# Nanobody designs against UPF0303 protein N865_04600

The target is UPF0303 protein N865_04600, from Actinomycetota.

Target sequence: MSGRDVLDELVAQEERLVFDRFDEDTAWELGVALREAARSAGLPIAISIRRNRQRLFHAALPGSSADNEGWLARKSAVVDRYGQSSLRVGEQFRVDGKSFEADSRLDPAVFAAHGGAFPILLRGTGCIGTVAVSGLPQREDHRLVVETLEAFLAARA

Starting nanobody, numbered sequentially along the chain: QVQLVESGGGLVQAGGSLRLSCAASGRLADSLTIGWFRQAPGKEREIVGAIKWKDGSTYYADSVRGRVTISRDYAQNTVYLQMNSLKPEDTAVYYCAAILSFFKPPKITASSALYWGQGTQVTVSS

All structures and outcomes here are computed predictions, not measurements.

## 1. Arg27→Asn + Phe102→Ala

This design comes out far behind the starting nanobody, our first incumbent, and has no reliable predicted pose. Arg27 in the binder's CDR1 loop only grazes target Ala154, whereas Phe102 in CDR3 nestles against target Leu43, Glu140, Arg143 and Leu144. Losing that ring is the likelier cause, though the two replacements cannot be separated.

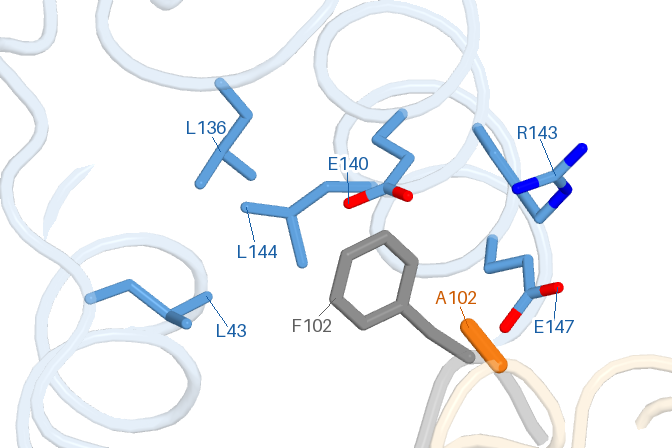
Phe102→Ala is overlaid on the earlier pose, with the old side chain gray, the new one orange and target residues, including Leu43 and Leu144, blue. Here and below, any dashes link polar atoms that lie close in one sampled model; the text counts only contacts that most of the models share.

## 2. Phe102→Arg + Ser112→Thr

Computed binding goes down sharply, leaving the binder's placement uncertain. Ser112 in CDR3 has little contact to lose, merely brushing target Ser40. Arginine at 102 keeps bulk but brings a positive charge toward the target's leucines and Arg143, probably a poor exchange for a nonpolar ring.

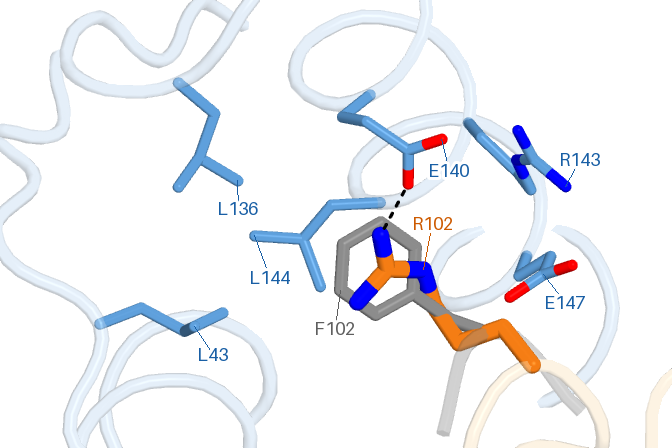
Phe102→Arg is shown among target residues including Leu43, Arg143 and Leu144.

## 3. Ser31→Lys + Phe102→Tyr

The pair falls far behind in the prediction, with no dependable pose. The incumbent's Ser31 lies against target Glu147 and Glu150 and hydrogen-bonds to the Glu147 backbone. Lysine complements those charges but may be too long, while tyrosine's hydroxyl may be hard to bury.

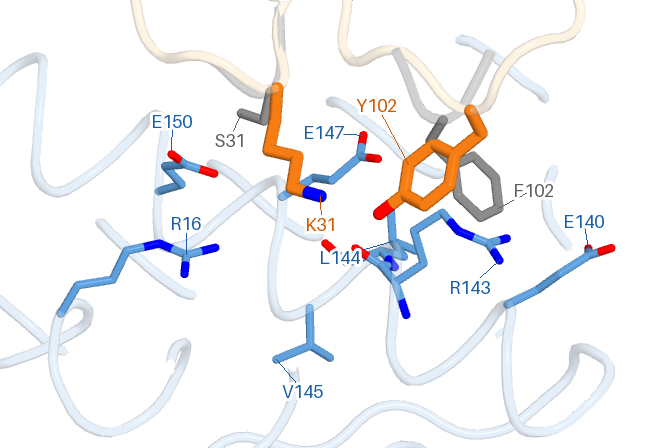
Ser31→Lys + Phe102→Tyr is overlaid on the earlier pose near target Leu144, Glu147 and Glu150.

## 4. Asp30→Asn + Lys104→Glu

Computed binding goes up, and this design becomes the incumbent. Binder Asp30 sits near the similarly negative target Glu150, which neutral asparagine just skims. In CDR3, Lys104 has no stable partner, but glutamate forms a salt bridge with target Arg143. Relieved repulsion, added attraction or both could explain the gain.

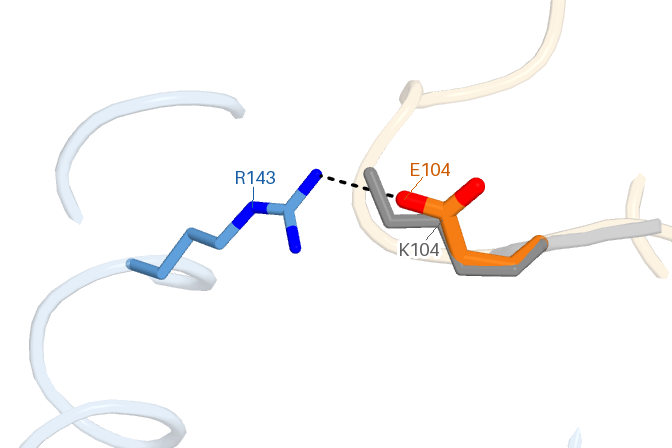
Lys104→Glu is shown with target Arg143.

## 5. Leu28→Ile + Ser111→Glu

This design comes out ahead in the prediction, so both replacements carry forward. Binder position 28 has no lasting target contact either way. Ser111's hydrogen bonds with target Ser40 give way to a glancing touch from glutamate. Binder Ala29, Phe103 and Leu114 also lose packing against target Ala151, Leu43 and Ala37, respectively. The contacts do not explain this gain.

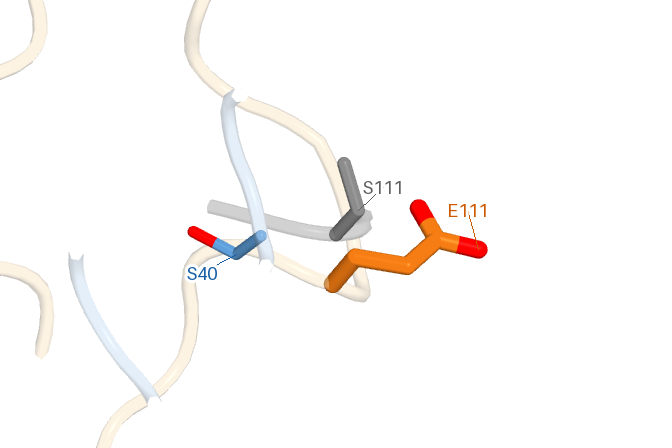
Ser111→Glu appears beside target Ser40.

## 6. Leu100→Ile + Glu111→Arg

The prediction puts this pair far behind and cannot place it with confidence. Binder Leu100 rests against target Glu147, and isoleucine, branching closer to the backbone, might disturb that fit. Arginine reverses the charge at 111, which hardly meets target Ser40. Either replacement could be responsible.

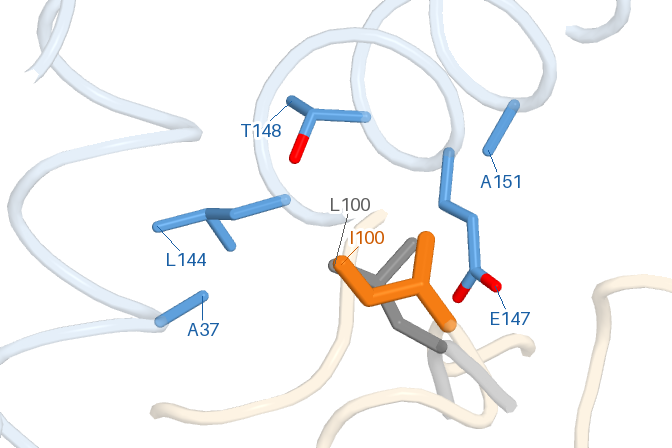
Leu100→Ile is shown with target residues including Leu144, Glu147 and Thr148.

## 7. Pro106→Ser + Ser112→Asn

Computed binding rises, making this the new incumbent. Where binder Ser112 only brushes target Ser40, asparagine hydrogen-bonds to both its backbone and its side chain. The longer amide plausibly closes a gap. Position 106 makes no steady contact before or after, but removing proline could help by freeing the loop.

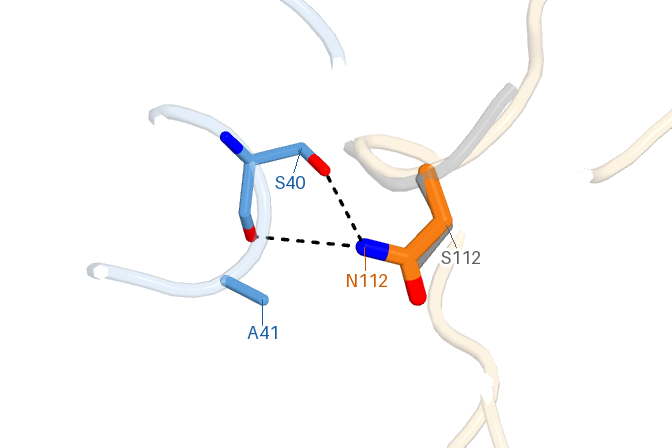
Ser112→Asn is shown with target Ser40 and Ala41.

## 8. Leu100→Ile + Phe102→Tyr

This design lands far behind in the prediction, without a trustworthy pose. In the incumbent, both positions meet target Glu147, Leu100 through packing and Phe102 through a backbone hydrogen bond. Both replacements look conservative, which suggests that this stretch of CDR3 depends on a precise shape.

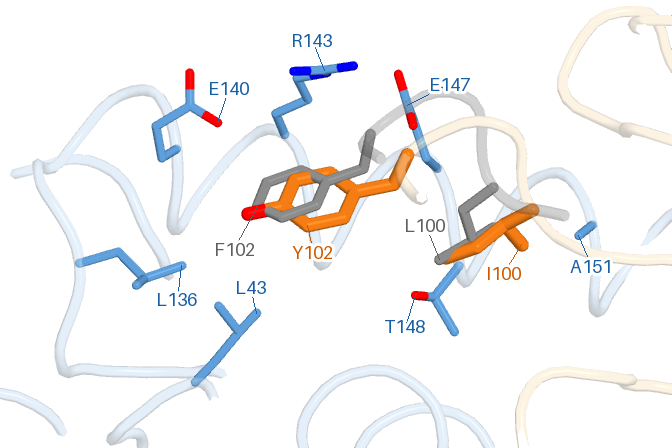
Leu100→Ile + Phe102→Tyr appears with target residues including Leu43, Arg143 and Glu147.

## 9. Ser101→Lys + Leu114→Ile

Computed binding drops steeply, and no clear pose emerges. The incumbent's Ser101 hydrogen-bonds through its backbone to target Arg143 and Glu147, while Leu114 just grazes target Ala151. Lysine keeps those backbone groups, but its length and its charge near Arg143 may prevent a close approach.

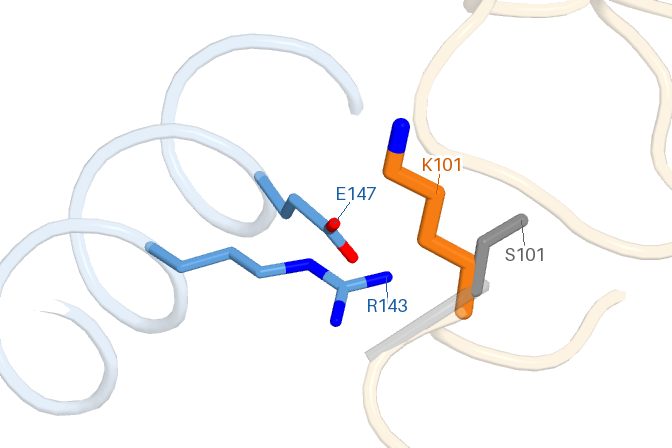
Ser101→Lys is overlaid on the earlier pose beside target Arg143 and Glu147.

## 10. Arg27→Tyr + Ser101→Lys

The pair comes out far behind, again with an uncertain predicted pose. Binder Arg27 has only its faint contact with target Ala154 at stake. Since Ser101→Lys is shared with design 9, suspicion falls on the lysine, although it is not tested alone.

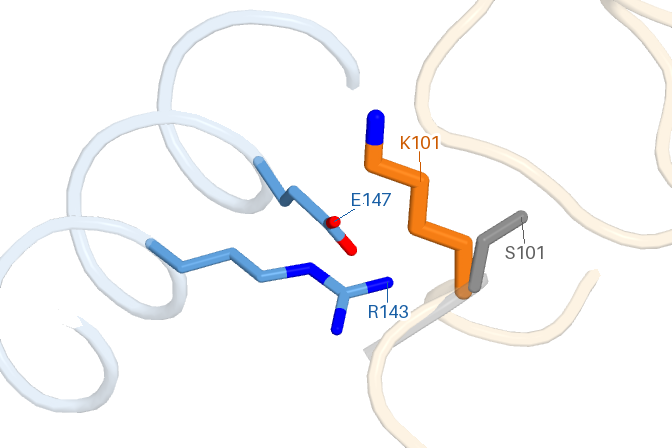
Target Arg143 and Glu147 are drawn with Ser101→Lys, laid onto the earlier pose.

## 11. Phe103→Ile + Leu114→Tyr

Computed binding goes far down, with no reliable placement. The incumbent's Phe103 covers target Ala37 and Ala41, whose small side chains leave a shallow helical surface suited to a flat ring. Isoleucine may cover it poorly, or the larger tyrosine at 114 may crowd target Ala151.

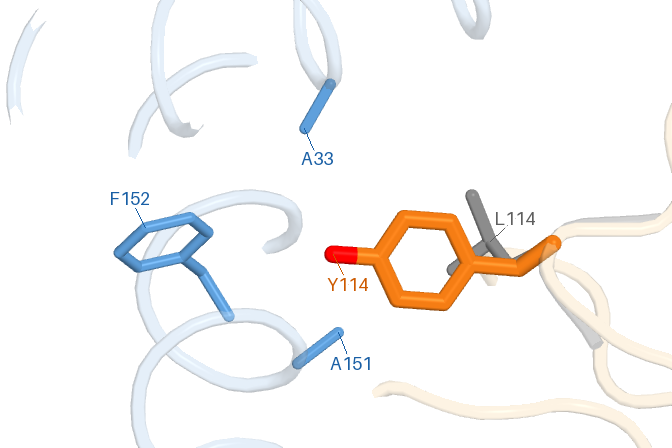
Leu114→Tyr is shown with target Ala33, Ala151 and Phe152.

## 12. Phe102→Arg + Asn112→Thr

This design trails the incumbent by a wide margin and lacks a convincing predicted pose. As in design 2, a charge replaces the ring that meets target Leu43 and Leu144. Threonine may also be too short to keep asparagine's hydrogen bonds with target Ser40.

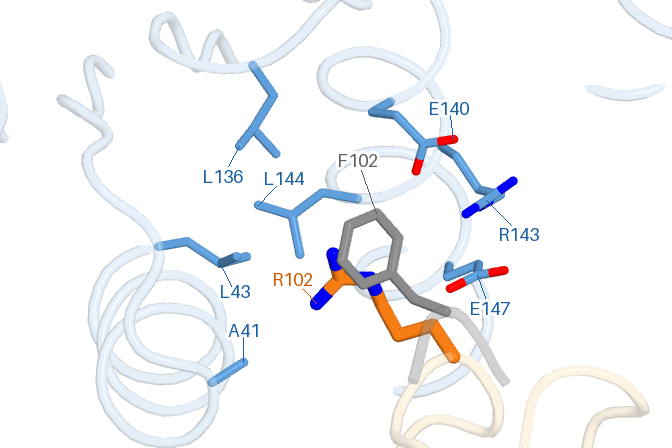
Phe102→Arg appears with target residues including Leu43, Glu140 and Arg143.

## 13. Ser101→Val + Phe102→Leu

Computed binding falls heavily, and the pose is unresolved. Branched valine may distort the binder backbone where it bonds to target Arg143 and Glu147. Leucine keeps position 102 nonpolar but lacks the ring's broad face, so hydrophobicity alone may not suffice.

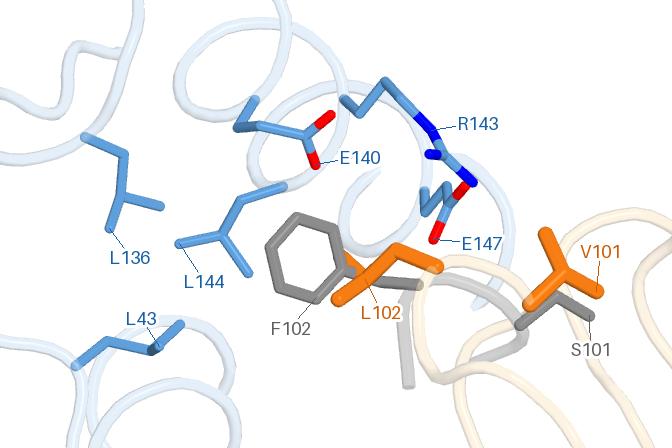
Ser101→Val + Phe102→Leu is shown near target Leu43, Arg143, Leu144 and Glu147.

## 14. Ala29→Tyr + Asn112→Thr

The prediction leaves this design far behind, with no settled pose. Binder Ala29 sits against target Glu150, where a tyrosine ring may not fit. The replacement at 112 again puts the bonds to target Ser40 at risk.

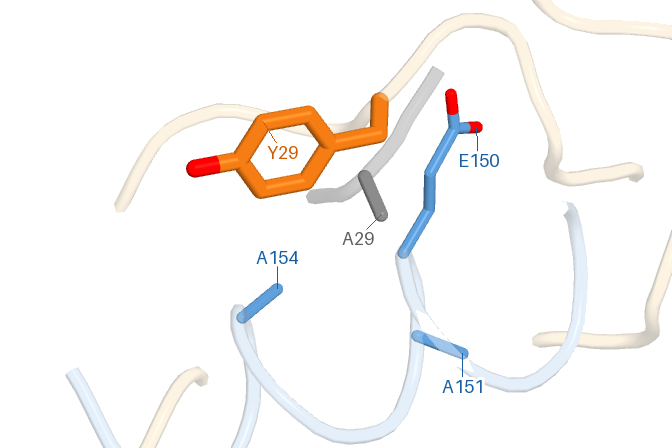
Ala29→Tyr is shown with target Glu150, Ala151 and Ala154.

## 15. Glu111→Gly + Asn112→Thr

Computed binding goes down sharply, though here the new contacts can be read. Binder Gly111 skims target Ser40 just as glutamate does, while Thr112 keeps only a light touch in place of asparagine's hydrogen bonds. That loss is a plausible cause, but glycine may also loosen the loop.

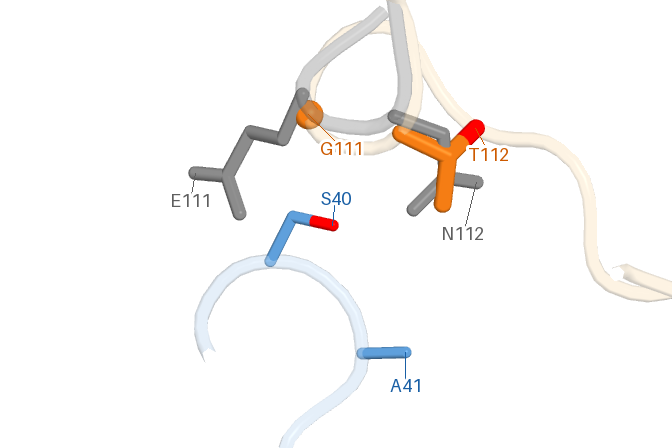
Glu111→Gly + Asn112→Thr appears with target Ser40 and Ala41.

## What this target wants from a binder

The best is design 7, far ahead of the start in the prediction. It carries Leu28→Ile + Asp30→Asn + Lys104→Glu + Pro106→Ser + Ser111→Glu + Ser112→Asn.

Final sequence: QVQLVESGGGLVQAGGSLRLSCAASGRIANSLTIGWFRQAPGKEREIVGAIKWKDGSTYYADSVRGRVTISRDYAQNTVYLQMNSLKPEDTAVYYCAAILSFFEPSKITAENALYWGQGTQVTVSS

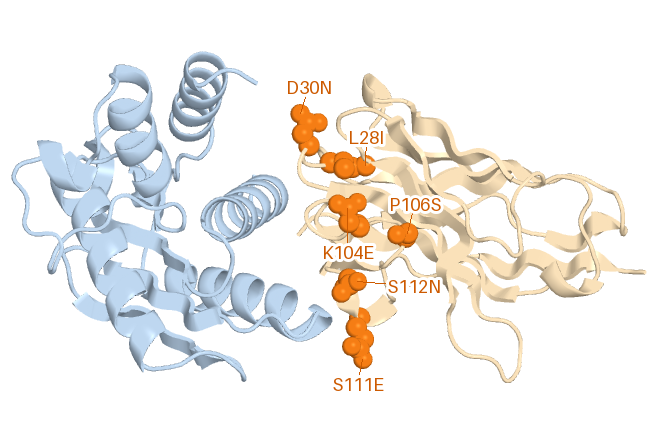
The final complex shows the target in pale blue, the binder in pale orange and the side chains that differ from the start as orange spheres.

The predictions favor an intact CDR3 core: Leu100 against target Glu147, a small Ser101 whose backbone reaches target Arg143 and Glu147, Phe102 against target Leu43 and Leu144, and Phe103 over target Ala37 and Ala41. They also favor an amide at binder position 112 that can bond with target Ser40.

In CDR1, they favor small residues at 29 and 31 and a neutral one at 30, near target Glu150. Glutamate at binder position 104 accompanies a gain, though its salt bridge is not among the final design's main contacts.

Because the replacements come in pairs, these individual preferences are inferences. The clearest thing to avoid is altering binder positions 100 to 103: every design that does so, even conservatively, falls far behind in the prediction.